The target is a bacterial NIF system FeS cluster assembly NifU C-terminal domain-containing protein.

Target sequence: MDKASVDKVLDEQIRPRLMMDGGNIELVEVKGNKVYVKLQGACGCCPGAQMTLKMGVERVLRQEFPELEEVIAV

Starting binder: GGSFEETEELEEKQIKLFLEETFRARNEKALRKLIRYMILFRGPEEAFYMIDYSIKDEEMRETLLAYLKEEDAFLKRIKNQ

In silico complex, binder last:
Amino acid sequence: MDKASVDKVLDEQIRPRLMMDGGNIELVEVKGNKVYVKLQGACGCCPGAQMTLKMGVERVLRQEFPELEEVIAV
Amino acid sequence: GGSFEETEELEEKQIKLFLEETFRARNEKALRKLIRYMILFRGPEEAFYMIDYSIKDEEMRETLLAYLKEEDAFLKRIKNQ
């Protein structure tokens, strides 16, 4: 999986959901089977909420990229 | 083999722990945000079932479900604009 194809899935499947919350996601890089993102939600100091969002993103990406190992929030 | 169902069970267990920990910390803002992400990525019906099924403390469960109702209404209002 490469950065362009991952970013397309983010645009189609993830960013619309995040925009409903006033948030966004920046694709920083794809290295091997790991995807590095910057998550912007309304509450940046909420670890449980950030982890729940991260799991939601992984769930969507794994549908398209079954080889996905992990989404890493930077 | 059972990896899909095992992943789903692990995620549900983790979300339950996050809900409980955040509730005990008395962080309403974080709790509402956590619930909102449950709605956005699993839908309001599944978010309801996860809370109703896994949160055994009646007072905690009622509080979380009340927040769920409010966050769902907010998101539906934004979606219709």

Every structure here is computed, and every statement about binding rests on a prediction of the interface, not a measurement.

## Design 1

With F18A (helix 1) and L75Q (helix 4), the binder is far less likely to bind, by the model. F18 lay against target G48, M51 and M55, and L75 against target M20. The new complex is too uncertain to interpret, but lost nonpolar surface is a plausible cause. The starting binder remains the working design.

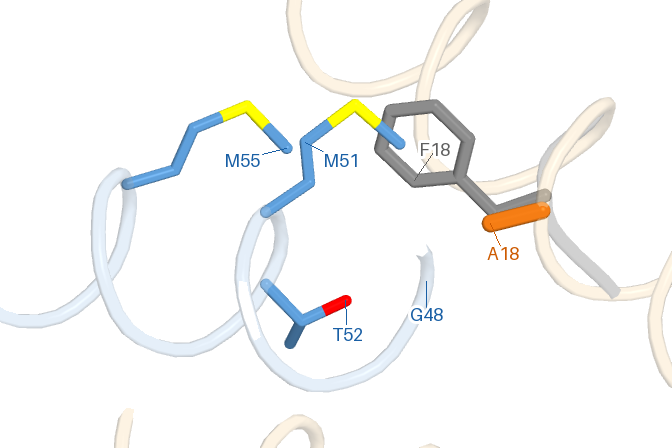
F18A near target G48, M51, T52 and M55, with the old side chain gray, the new one orange and target residues blue. Throughout, dashed lines are the polar contacts of just the one model drawn; a bond that most other predictions lack is treated as absent in the text.

## Design 2

E8D (helix 1) with R42L (helix 2) underperforms badly in silico. E8 formed a salt bridge with target R59, and binder R42 touched that arginine despite their like charges. The shorter aspartate may not reach, but the model finds no reliable placement against which to check. Both are dropped.

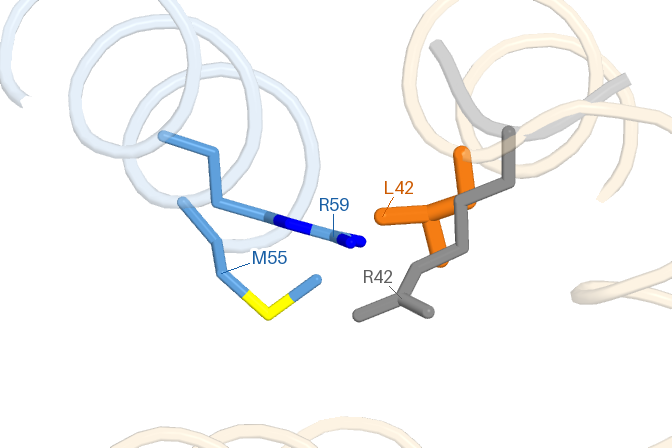
R42L near target M55 and R59.

## Design 3

K33I and Y37R, both in helix 2, make the modelled interface deteriorate sharply. K33 paired with the charge of target D21, while Y37 hydrogen-bonded to it and covered target A49 and L53. Isoleucine has no charge and arginine no ring, though the uncertain structure leaves the cause open. Neither is kept.

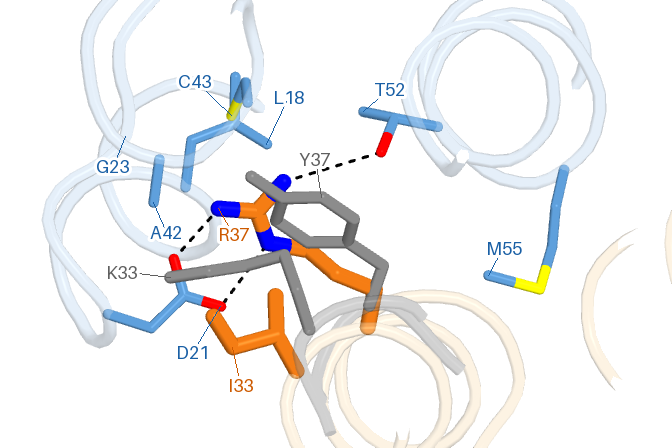
Y37R and K33I near target L18, D21 and T52.

## Design 4

I78V, in helix 4, outperforms the starting binder in silico. Isoleucine only grazed target M20, whereas valine rests against it, suggesting that the smaller branched side chain fits the methionine better. This becomes the working design.

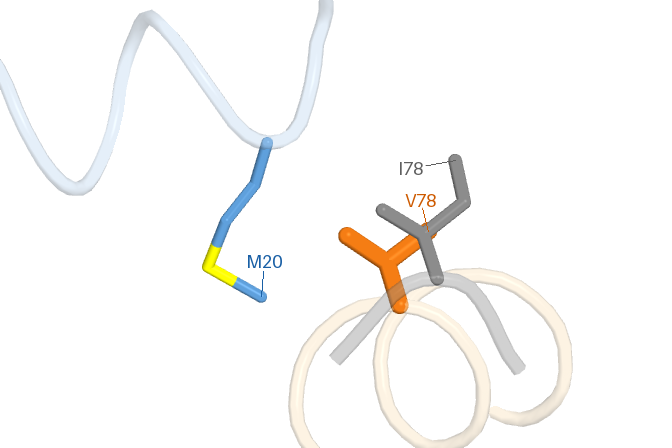
I78V beside target M20.

## Design 5

With Q14K (helix 1), L34I and R42Y (helix 2), the modelled interface improves. K14 lies along target M55, which glutamine hardly reached. I34 keeps leucine's contacts with target G48, A49 and T52, and binder Y37 now also meets T52. Y42 stays against target R59 without the charge repulsion. That relief may help, but it did not rescue design 2, and no substitution is isolated here. All three carry forward.

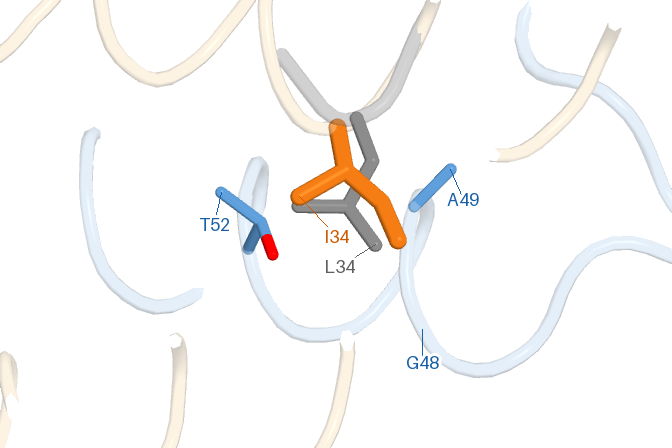
L34I against target G48, A49 and T52.

## Design 6

E11R and F18G (helix 1) with K79L (helix 4) leave the binder much less likely to bind, by the model. R11 still touches target M55, but the salt bridge to target R59 gives way to like charges in proximity. Glycine abandons the contacts F18 made with target G48 and M51. L79 touches target M20 as lysine did, while binder L40 loses it. Repulsion and the missing ring are both suspects, and the set is discarded.

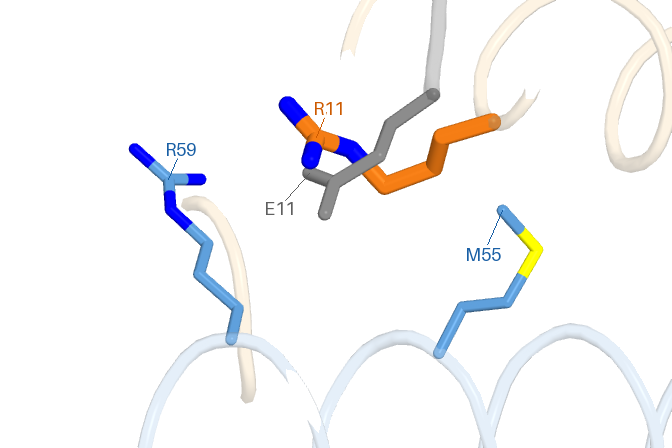
E11R near target M55 and R59.

## Design 7

Y37L, in helix 2, underperforms the working design in silico. Leucine still covers target A49, T52 and L53, but loses all contact with target D21, including the hydrogen bond. Nonpolar contact alone seems insufficient here, so tyrosine stays.

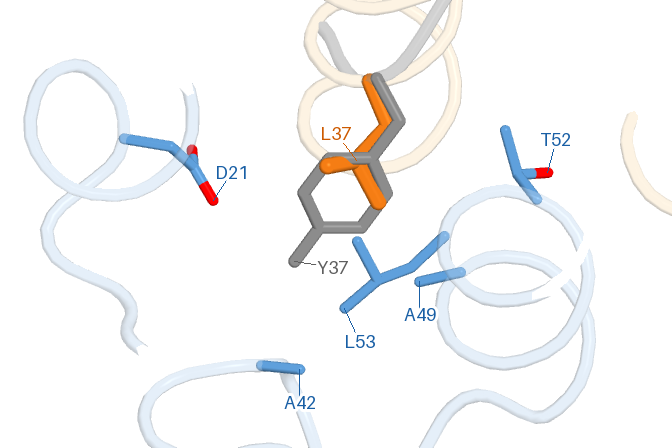
Y37L near target D21, A49, T52 and L53.

## Design 8

K29R and A30G, in helix 2, make the binder more likely to bind, by the model. Neither lysine nor arginine at 29 holds a lasting target contact. A30 sat against target C46, whereas glycine only brushes C46 and A49. These contacts do not explain the gain. Both substitutions join the working design.

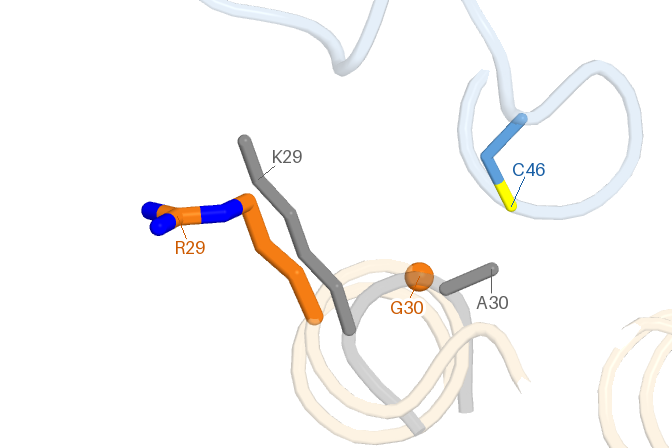
A30G and K29R with target C46.

## Design 9

With E11Y and K14V (helix 1) and K79I (helix 4), the modelled interface holds about level. Y11 gives up the salt bridge to target R59 but lies against M55 and R59 and hydrogen-bonds to target E58 and R62. V14 keeps the M55 contact, and I79 meets target M20 more fully than lysine did. The new contacts may offset the lost charge pair. The working design is unchanged.

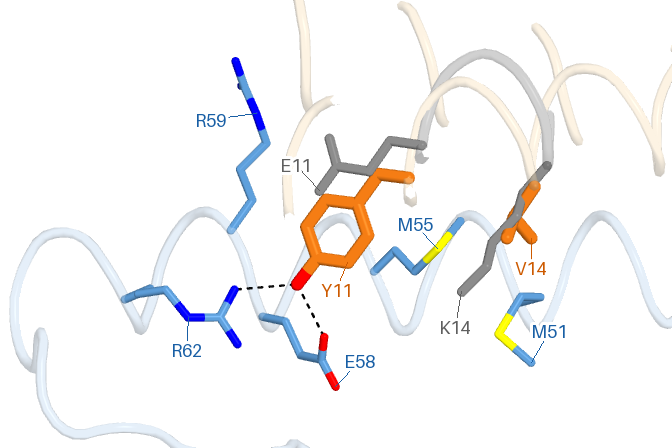
E11Y and K14V near target M55, E58, R59 and R62.

## Design 10

E6P, in helix 1, performs about the same in silico. Neither residue engages the target steadily, though binder K79 gains contact with target M20. Proline may be tolerated because it falls so early in the helix. It is not adopted.

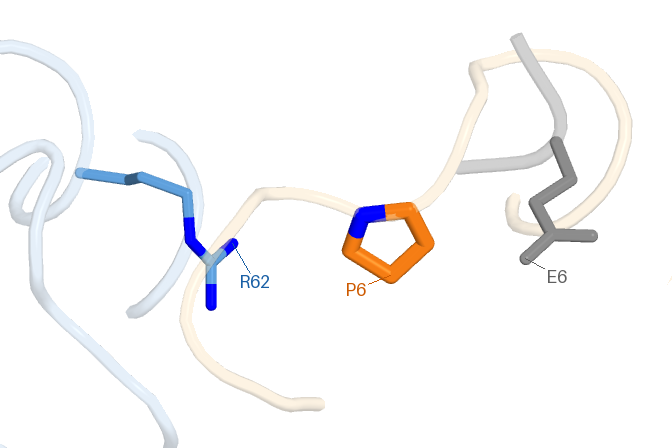
E6P with target R62, the old binder overlaid on the new pose.

## Design 11

Under K14N (helix 1) and L40V (helix 2), the modelled interface deteriorates markedly. N14 still touches target M55. V40 stays against target R17 but loses leucine's backbone hydrogen bond to it and the contact with target M20. Binder I34 and F41 also lose target C46 and V57, respectively. Valine, shorter and less suited to helices, is the likelier culprit. Both are set aside.

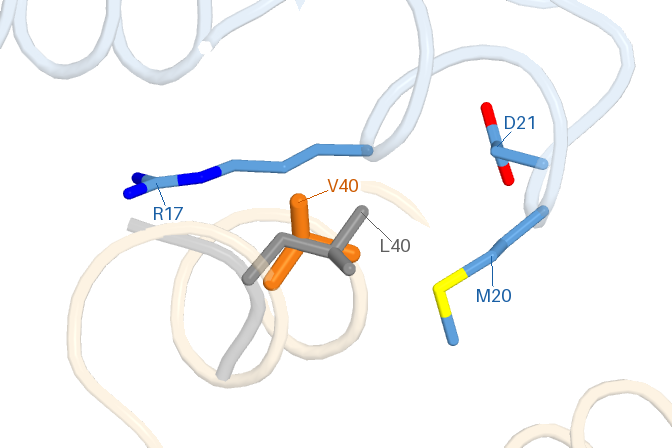
L40V near target R17, M20 and D21.

## Design 12

E5P, in the N-terminal loop, leaves the binder about as likely to bind, by the model. The position has no stable target contact before or after, which fits the result. E5 stays.

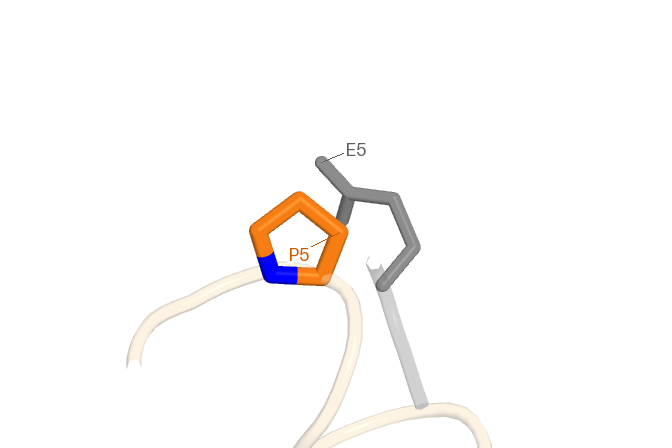
E5P, with no target residue close enough to draw.

## Design 13

R36L, in helix 2, underperforms by a wide margin in silico. Leucine still touches target D21 but cannot form arginine's salt bridge. Binder K33 no longer lies against D21, Y37 loses its hydrogen bond to it, and I34 loses target C46. R36 appears to hold the polar cluster together, and is retained.

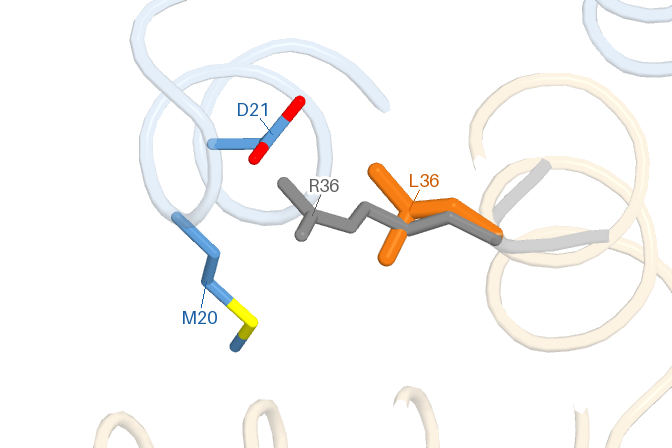
R36L near target M20 and D21.

## Design 14

N27K (the loop before helix 2) with R36A and L40R (helix 2) makes the binder far less likely to bind, by the model. K27 hydrogen-bonds to the backbone of target C45, which asparagine only skimmed. A36 leaves target D21, and R40 forms a salt bridge there instead, hydrogen-bonding to target R17 but giving up leucine's nonpolar contacts with R17 and M20. Binder Y37 again loses its bond to D21, so relocating the charge apparently fails to replace R36. None is kept.

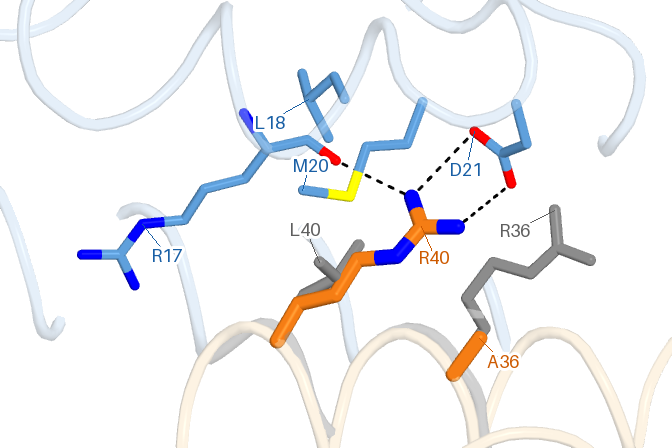
L40R and R36A near target R17, M20 and D21.

## Design 15

With R36E, F41Y and Y42M, all in helix 2, the modelled interface deteriorates severely. E36 puts a negative charge beside target D21. F41 nestled among target R17, L18, L53, G56, V57 and V60, whereas Y41 shifts toward M55, G56 and R59, perhaps because its hydroxyl suits that largely nonpolar pocket poorly. M42 loses target R59. The effects cannot be separated, and all three are dropped.

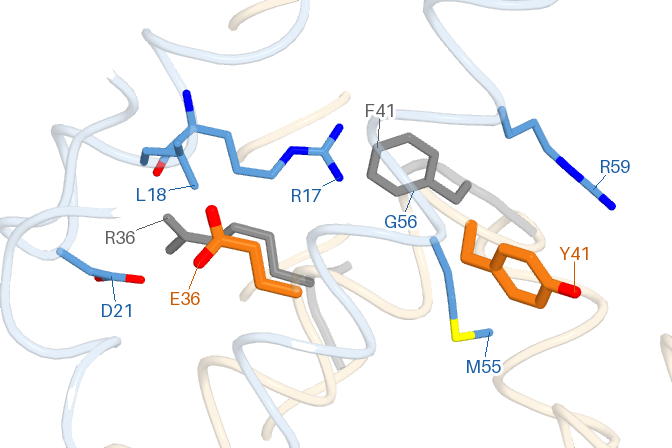
F41Y and R36E near target R17, D21, G56 and R59, the old binder overlaid on the new pose.

## Design 16

G1S, at the N-terminus, roughly matches the working design in silico. Neither residue makes a persistent target contact, and glycine stays.

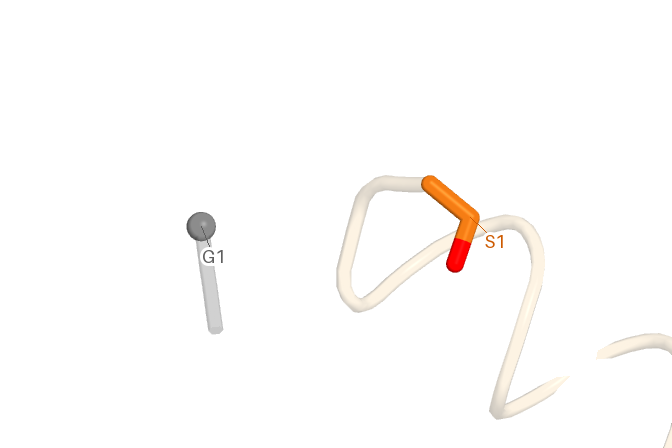
G1S, the old binder overlaid on the new pose, with no target residue close enough to draw.

## Design 17

N27F (loop), Y37F (helix 2) and L75W (helix 4) together underperform heavily in silico. F27 settles on target C45 and C46, and W75 adds target R17 to leucine's M20 contact. F37 keeps the nonpolar contacts but cannot hydrogen-bond to target D21. Binder L40 loses M20, and F41 loses target R17 and L18. The missing hydroxyl echoes design 7, though the bulky additions may also displace their neighbours. The set is not adopted.

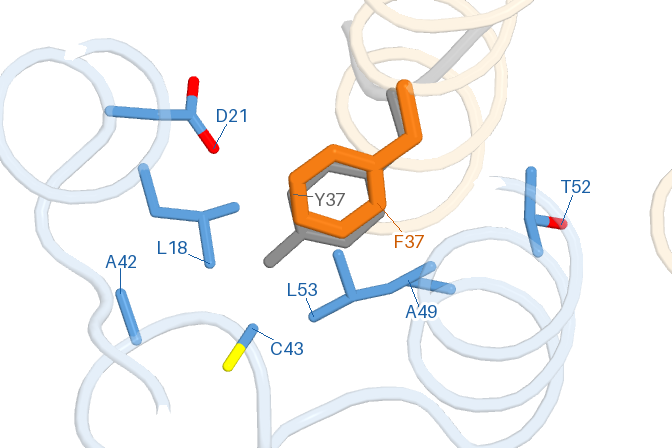
Y37F near target L18, D21, A49, T52 and L53.

## What the target wants

The best is design 8, carrying Q14K, K29R, A30G, L34I, R42Y and I78V. By the model, it is far more likely to bind than the starting binder, and its interface is confidently predicted.

Final binder: GGSFEETEELEEKKIKLFLEETFRARNERGLRKIIRYMILFYGPEEAFYMIDYSIKDEEMRETLLAYLKEEDAFLKRVKNQ

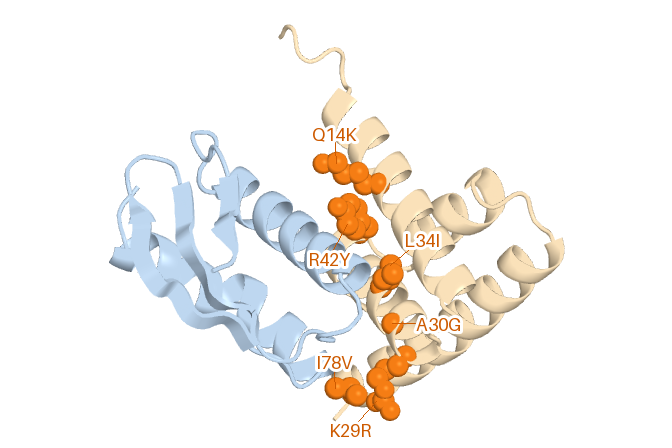
The final complex, target pale blue and binder pale orange, with side chains that differ from the start as orange spheres.

The predictions favor a binder whose helix 2 surrounds target D21 with positive charges at 33 and 36 and a tyrosine hydroxyl at 37. R36 and Y37 have the clearest support, from single substitutions. Alongside them, the favored residues are nonpolar: I34 over target G48, A49 and T52, L40 against R17 and M20, and F41 in the pocket lined by L18, L53, V57 and V60.

On helix 1, the model favors a ring at 18 over target G48 and M51, with K14 and I15 covering M55. Near target R59, it accepts glutamate or tyrosine at 11 and tyrosine at 42. On helix 4, it favors modest aliphatic residues, L75 and V78, against target M20. These preferences, apart from V78, rest on combined substitutions or contacts alone.

The predictions argue against removing the charge at 36 or the hydrogen bond at 37 and, less directly, against shrinking F18 or L40 or placing like charges beside target D21 or R59. Substitutions at binder positions 1, 5 and 6 make little predicted difference.